# Designing a minibinder for an HK97 family phage prohead protease

The target is an HK97 family phage prohead protease from Acetobacteraceae.

Target sequence: MAIKTLTVKEYANLSKDQRQDTIVVKDVMSSITANDDRTATFIITTGTPDRDQDIVVPQGLSVAYYLNNRVVLWGHDQSILPIAKCIGIQPIDNGWQATVEFATAEANPMAEQVYQLVKGGFLSAVSIGFIPLELELNELGGYTITKSELFEFSIVNVPANPEALIVEDEEALLMDEQIIAQDILSNINKTAERKKLKMRLELHKLSGSRN

Starting binder: SPDRYVELELSKIPGTDRADLLLILYDGDEKQRMYLENATPEEIDEAIRNFFKFYGLEGVEELLAPVRAFLAQ

Folding the sequences together gives this model.
Amino acid sequence: MAIKTLTVKEYANLSKDQRQDTIVVKDVMSSITANDDRTATFIITTGTPDRDQDIVVPQGLSVAYYLNNRVVLWGHDQSILPIAKCIGIQPIDNGWQATVEFATAEANPMAEQVYQLVKGGFLSAVSIGFIPLELELNELGGYTITKSELFEFSIVNVPANPEALIVEDEEALLMDEQIIAQDILSNINKTAERKKLKMRLELHKLSGSRN
Amino acid sequence: SPDRYVELELSKIPGTDRADLLLILYDGDEKQRMYLENATPEEIDEAIRNFFKFYGLEGVEELLAPVRAFLAQ
Repeated sequence: MAIKTLTVKEYANLSKDQRQDTIVVKDVMSSITANDDRTATFIITTGTPDRDQDIVVPQGLSVAYYLNNRVVLWGHDQSILPIAKCIGIQPIDNGWQATVEFATAEANPMAEQVYQLVKGGFLSAVSIGFIPLELELNELGGYTITKSELFEFSIVNVPANPEALIVEDEEALLMDEQIIAQDILSNINKTAERKKLKMRLELHKLSGSRN
Repeated sequence: SPDRYVELELSKIPGTDRADLLLILYDGDEKQRMYLENATPEEIDEAIRNFFKFYGLEGVEELLAPVRAFLAQ
């Protein structure tokens, strides 16, 4: 199935039938924290207006679809292998944050190149692909997307907004051997039997008890 | 106003103080999720607090007390 990529304005001008198999992408400048353990953390969206005066409401973004296949792409290109997997995605104040783990050089040599460029500060832009579920024209002349579904997100080459932040990392290079040993131990631990906690918290009952 | 509830799953990584965390908010027909892999107790505590604040939920301390006890084992 071919997925067609549109701007918010293009999407808004389509009928419901025409919106099938379409997504919207938005480039987001993010502060990137790259780690020696092949991970990096991005702010993938915020509730502030972008350069098109569009607003993606963070509380209206669902990640449920995305969690079924947590790939991270290069430039939204589904024709090439993914460069990373998403190992964390969570709400933050007025936004969403994701943490990715880059594929090893043996698994994907391009992923290693992207990781080194992110770590070196040469790459700092991300772009989300999402399905607008509810949107409305806002007073700024753009659209407010009040409900949406995250489809994928990517590291991209050129930021739409050149507000690139130079993030200084600490001494990462001396940790490579320790990181490899910790990775092996982590994998062994993942195959061992794990202790689990499952809980359910009924919210309306607790509200009644919190005098 | 239908009942709202939060489900939490933690899976502790043996030999460490880290765990995988899945949170799901059920709000009528809607589900809102977050996920962390290999998170520290501090990251888990912060993530749960941020999730509750983000969706305007009460009762976070009743969830955090068992979580802290579980992670300390």

Every structure and outcome here is computed, and none has been tested in the laboratory.

## The binder's first strand and the loop after it

What happens when the binder takes the mutations E7P + P14M? Predicted affinity decreases sharply, and the starting design remains the baseline. E7, in the first strand, forms a salt bridge with target R200, while P14, in the following loop, rests against target N189 and R194. The mutant cannot be placed reliably, so its contacts are unknown. Proline lacks a backbone NH and may disturb the strand's pairing with the target, but either mutation could be responsible.

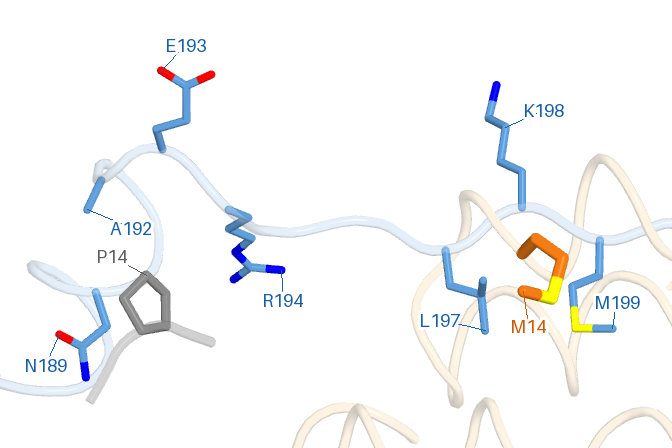
P14M overlaid on the earlier pose near target N189 and R194, with the old side chain gray, the new one orange and target residues blue. Each close-up shows one of several predicted models, with close polar atoms joined by dashes; the description keeps to bonds found in a majority of the models.

How does E7Q + L8E fare? It is predicted to be severely damaging, again with no trustworthy pose. Glutamine removes the charge facing target R200. Binder L8 lies against target L197 and pairs its backbone with target M199, so glutamate plausibly puts a charge where the surroundings are oily.

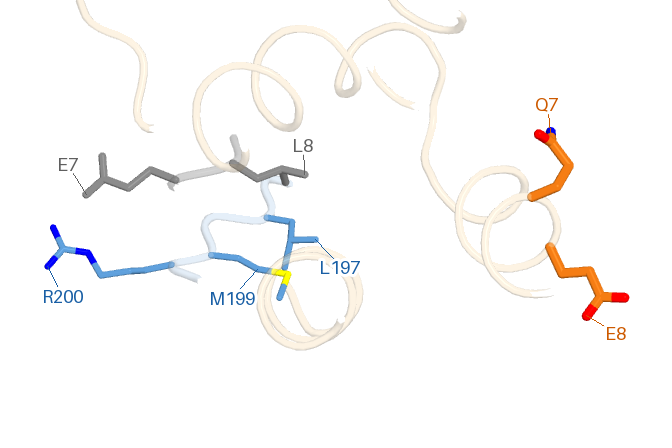
E7Q + L8E overlaid on the earlier pose beside target L197, M199 and R200.

## The central contacts of the strands and first helix

What if two hydrophobic residues change shape, in L10F + M34I? This mutant is inferior by the score and is set aside. F10 keeps leucine's backbone bond and packing with target L197. In the third strand, I34 extends methionine's contact with target Q90 to P91 and W96. However, binder L8 loses its packing on target L197, and binder E7 its salt bridge. The bulkier ring may crowd its neighbors, though it is not tested alone.

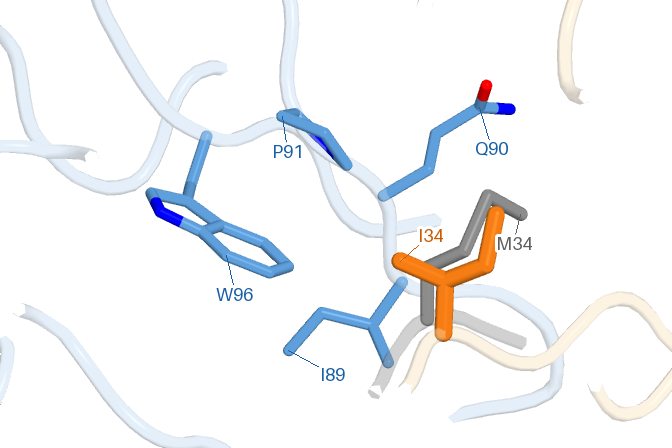
M34I beside target Q90, P91 and W96.

And what of D20Q + F54Y? Predicted affinity falls steeply, so the baseline is unchanged. D20, in the second strand, has a salt bridge with target R194, which neutral glutamine scarcely reaches. F54, in the first helix, sits among target P58, Q59, P91 and W96; tyrosine hydrogen-bonds to the Q59 backbone but trades W96 for I92. The lost charge pair, a hydroxyl ill suited to this pocket, or both could explain the drop.

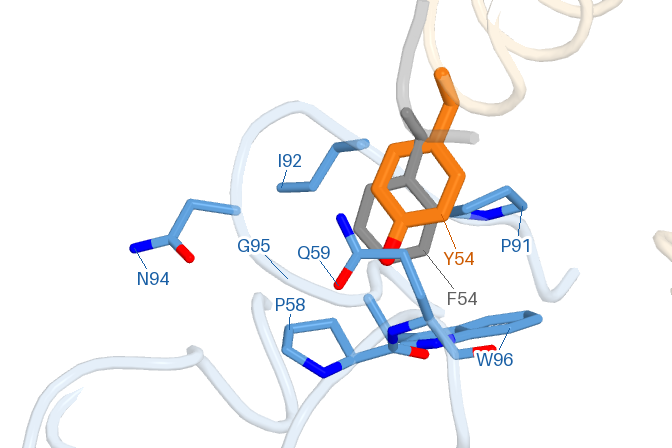
F54Y among target P58, Q59, P91, I92 and W96.

What does K12A + R33P do? It is predicted to be advantageous and becomes the baseline. A12 keeps the first strand's backbone bond to target K195 and now packs against that residue. In the third strand, P33 retains arginine's contacts with target A64 and L67 and adds V63, a nonpolar patch that seems suited to a compact ring. Elsewhere, binder E9 gains a salt bridge with target K196 and binder L22 meets target I184. Binder E7 loses its salt bridge, which therefore appears dispensable.

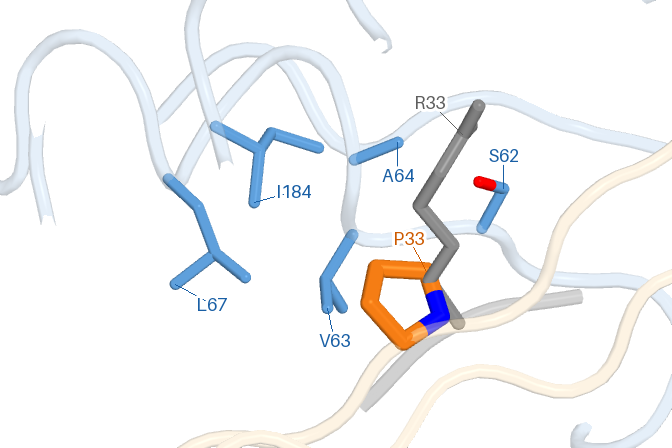
R33P against target V63, A64 and L67.

## Along the edges of the sheet

Does L25I + E30S change anything? It is predicted to be harmless but no better, and is not kept. I25, in the second strand, settles against target L203, which leucine only grazed. S30 gives up the third strand's salt bridge with target K147. These changes may offset each other, or neither may matter much.

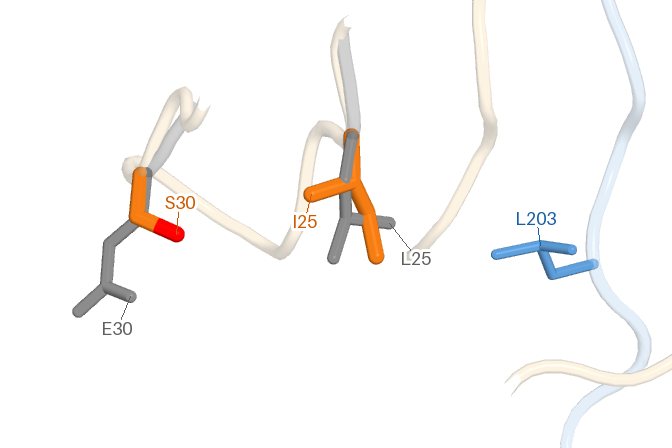
L25I + E30S, with the old binder overlaid on the new pose and target L203 drawn.

What about S11D + D45E? Predicted affinity stays about level, and the baseline stands. Binder S11 touches target K196; aspartate keeps that contact and adds a salt bridge and a backbone hydrogen bond with target R194. Position 45, in the first helix, makes no lasting target contact either way. The new charge pair may gain little because exposed charges already interact well with water.

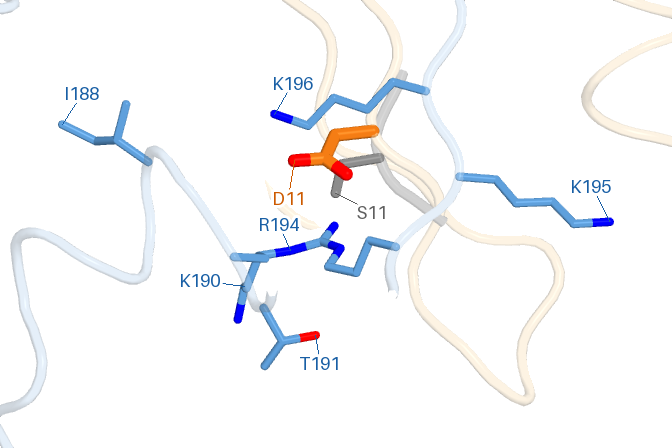
S11D near target R194 and K196.

How does the binder respond to E7D + Q32Y? Predicted affinity increases, and this mutant becomes the baseline. The shorter D7 forms a salt bridge with target R200, where E7 had come to make only a packing contact. In the third strand, Q32 touched just target S62, whereas Y32 lies across target G60, L61 and S62. A flat ring may cover this loop better than a flexible amide, although the gain belongs to the pair.

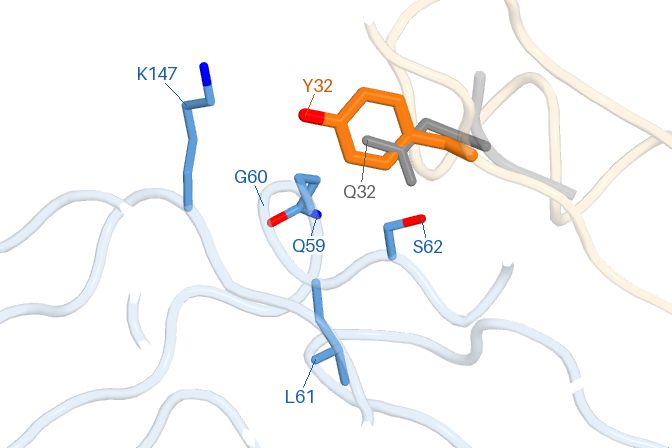
Q32Y along target G60, L61 and S62.

## The second helix and the first strand

Is I24T + L63M any different from this baseline? Hardly: it is predicted to be tolerated, and is not adopted. Binder position 24, in the second strand, has no persistent target contact with either residue. In the second helix, M63 meets target M199 and L201 just as leucine does, consistent with one flexible hydrophobic side chain standing in for another.

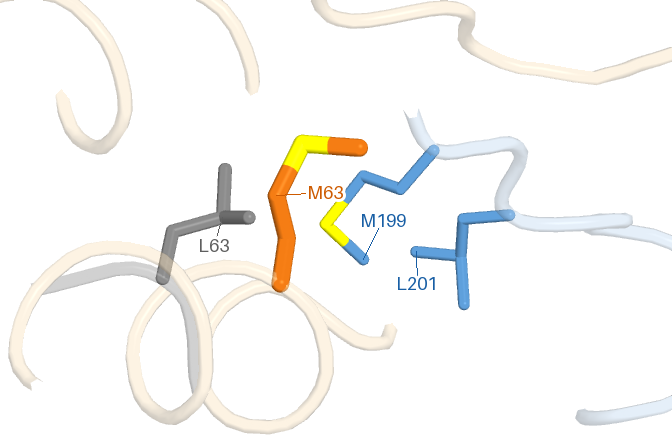
L63M beside target M199 and L201.

What happens when S11D + L63M are combined? The mutant is about equal by the score, so the baseline holds. This time D11 merely touches target K196, as serine does, and M63 keeps target M199 but loses L201. Neither mutation's earlier contacts are fully reproduced, a reason to be cautious about any single modelled contact.

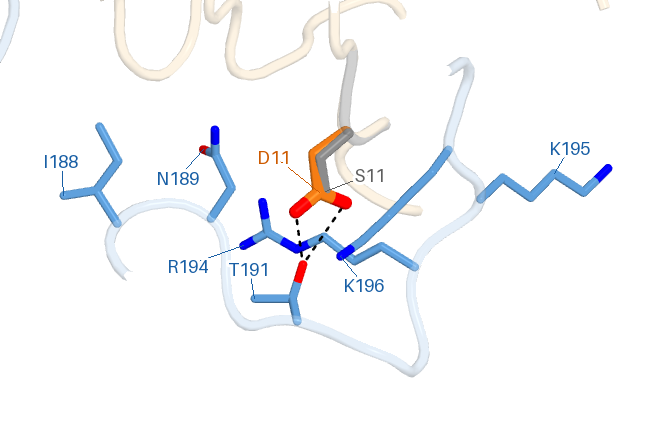
S11D, from the mutant with L63M, near target R194 and K196.

And if the pair is D3R + S11D? Predicted affinity again holds steady, and neither mutation is retained. Binder D3, in the opening loop, has no stable contact; arginine pairs with target E202 but also approaches the like-charged target R200. D11 now forms salt bridges with target R194 and K196. Across its pairings, aspartate at position 11 brings no evident benefit.

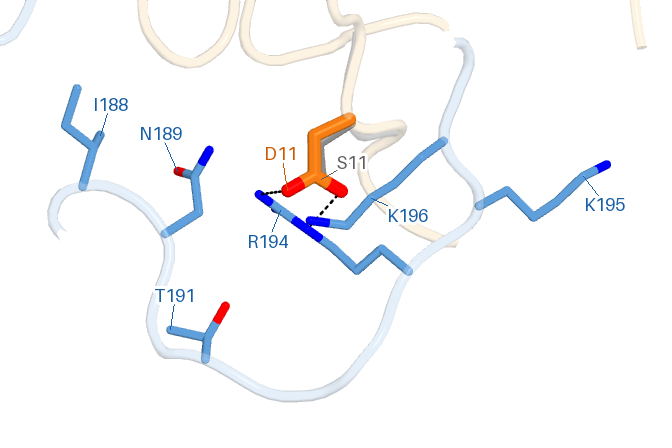
S11D, from the mutant with D3R, beside target R194 and K196.

What follows from D7E + P14V? It is predicted to be harmless, and the baseline stays. E7 packs against target R200 without aspartate's salt bridge. P14 only brushes target R194, while valine contacts it and forms a backbone bond with target E193; meanwhile binder E9 and S11 lose their contacts with target K196. Since glutamate can return at no clear cost, Y32 may account for the earlier gain, although V14 could mask a loss.

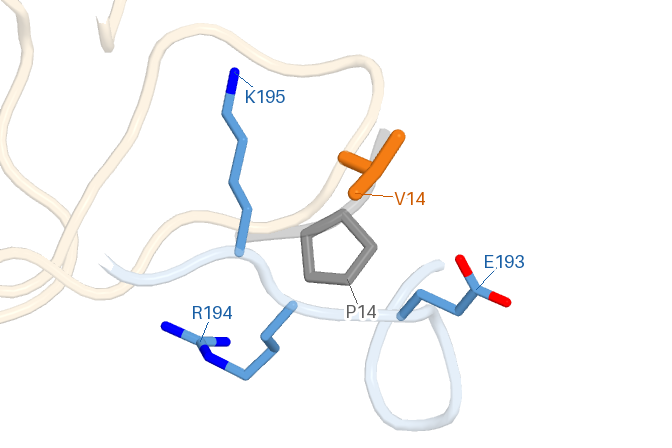
P14V near target E193, R194 and K195, with the old binder overlaid on the new pose.

## The third strand and the ends of the first

How does I13L + Y35Q turn out? It is predicted to be tolerated, without displacing the baseline. In the binder's loop, L13 packs against target R194, which isoleucine barely reached. In the third strand, Q35 loses tyrosine's contacts with target I87 and I188, but keeps target L67 and R70 and the backbone bond to I89. That backbone pairing may matter more than the ring.

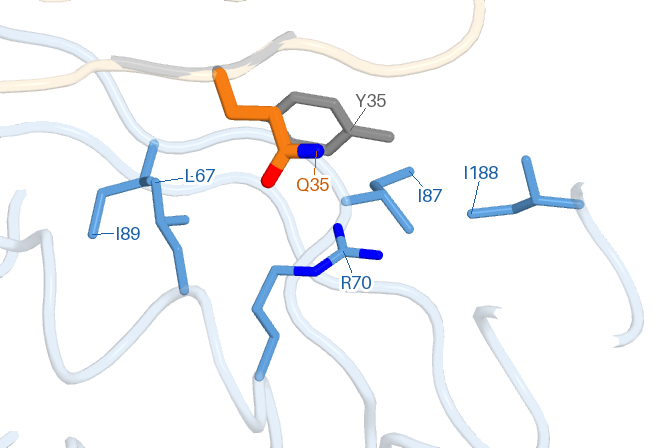
Y35Q among target L67, R70, I87, I89 and I188.

What comes of R4S + L25P? Predicted affinity is essentially unchanged, and the mutant is left behind. S4 loses arginine's packing on target L203 but keeps the backbone bond to it and adds a hydrogen bond with target H204. P25 loses leucine's faint contact with L203. Proline often disrupts a strand, and the contacts do not explain why the second strand accepts it.

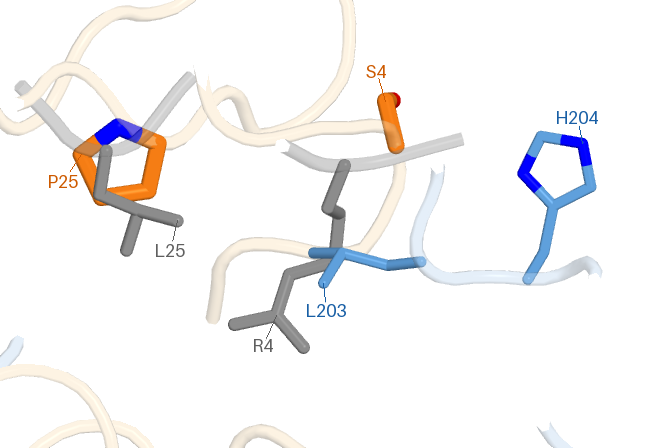
R4S + L25P near target L203 and H204.

Does D3S + L36V make a difference? It is comparable by the score and is not carried forward. Binder position 3 stays clear of the target. V36, a residue well suited to strands, keeps leucine's contact with target Q90 and adds G88, while binder Y35 loses target I87. Either aliphatic side chain seems adequate here.

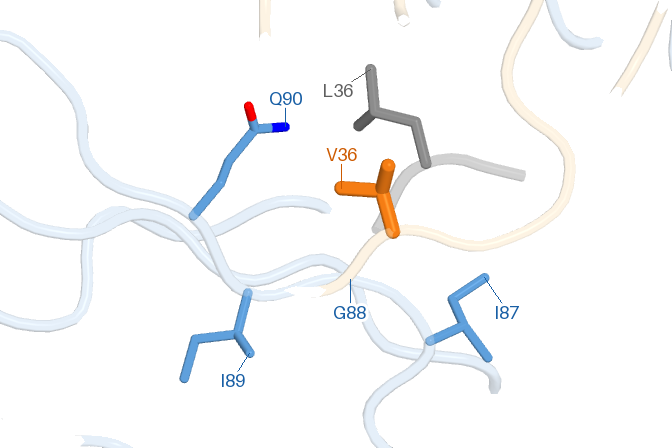
L36V beside target G88 and Q90.

## Opposite the target's terminal strand

What is the effect of A12K + Y26H? The pair is predicted to be harmless, leaving the baseline in place. The restored K12 keeps its backbone bond to target K195 but loses alanine's packing. Binder position 26, in the second strand, makes no sustained contact with either ring. Alanine therefore looks unnecessary for the earlier gain.

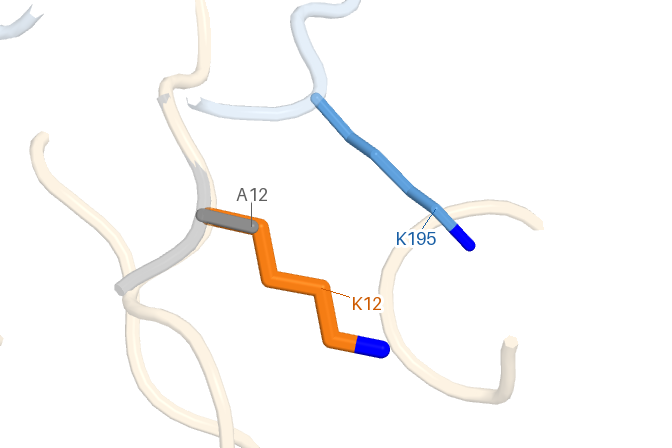
A12K, from the mutant with Y26H, beside target K195.

Where does L10N + K31A leave the design? Predicted affinity is much the same, so neither mutation is kept. N10 retains its backbone bond to target L197 but no longer packs against it, while binder V67 moves into contact with L197, perhaps compensating. A31, in the third strand, preserves lysine's hydrogen bond to target S62, which uses the binder's backbone and so needs no long side chain.

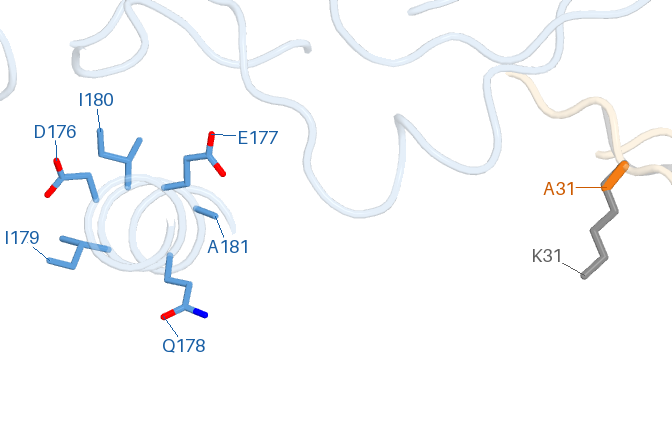
K31A, with target residues D176 to A181 drawn.

And what does A12K + L57A give? It is predicted to be tolerated, with no change of baseline. K12 again keeps only its backbone bond to target K195. A57, in the loop between the binder's helices, still touches target L203 despite being smaller than leucine. The repeated tolerance of lysine points toward R33P as the useful partner of K12A, though P33 is never tested alone.

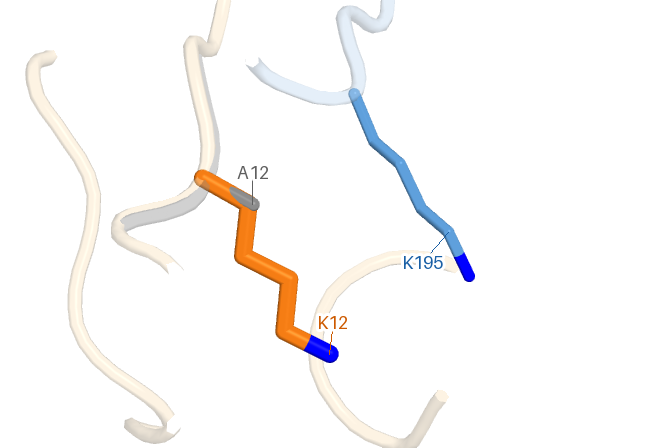
A12K, from the mutant with L57A, beside target K195.

## What this target wants

The best design carries E7D + K12A + Q32Y + R33P. It is far superior to the start by the score, and its interface is predicted with confidence.

Final binder: SPDRYVDLELSAIPGTDRADLLLILYDGDEKYPMYLENATPEEIDEAIRNFFKFYGLEGVEELLAPVRAFLAQ

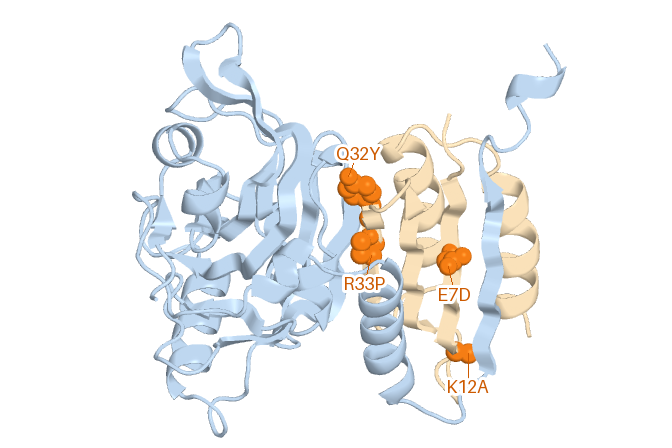
The final complex, with the target pale blue, the binder pale orange and side chains that differ from the start shown as orange spheres.

The predictions favor a binder that pairs backbones with the target in two places. Binder positions 4, 6, 8, 10 and 12 run along target L203, L201, M199, L197 and K195, while binder positions 35 and 37 pair with target I89 and I87. Side chains can vary at 4, 10, 12 and 35 in mutants that keep these bonds.

Around that framework, the predictions favor nonpolar cover: binder L8 on target L197, leucine or methionine at 63 on target M199, and binder F54 against target P58, P91 and W96. The likeliest sources of improvement are an aromatic ring at binder position 32, over target G60 to S62, and a compact proline at 33, against target V63, A64 and L67. Acidic residues at binder positions 7 and 20 complement target R200 and R194, but extra salt bridges from positions 3 and 11 bring no predicted gain.

The predictions argue most strongly against E7P + P14M, E7Q + L8E and D20Q + F54Y, and less so against L10F + M34I. Since these are all pairs, individual blame remains an inference. The cautious reading is to avoid proline within the first strand, charge at position 8, added bulk at 10 or 54, and loss of the acid at 20.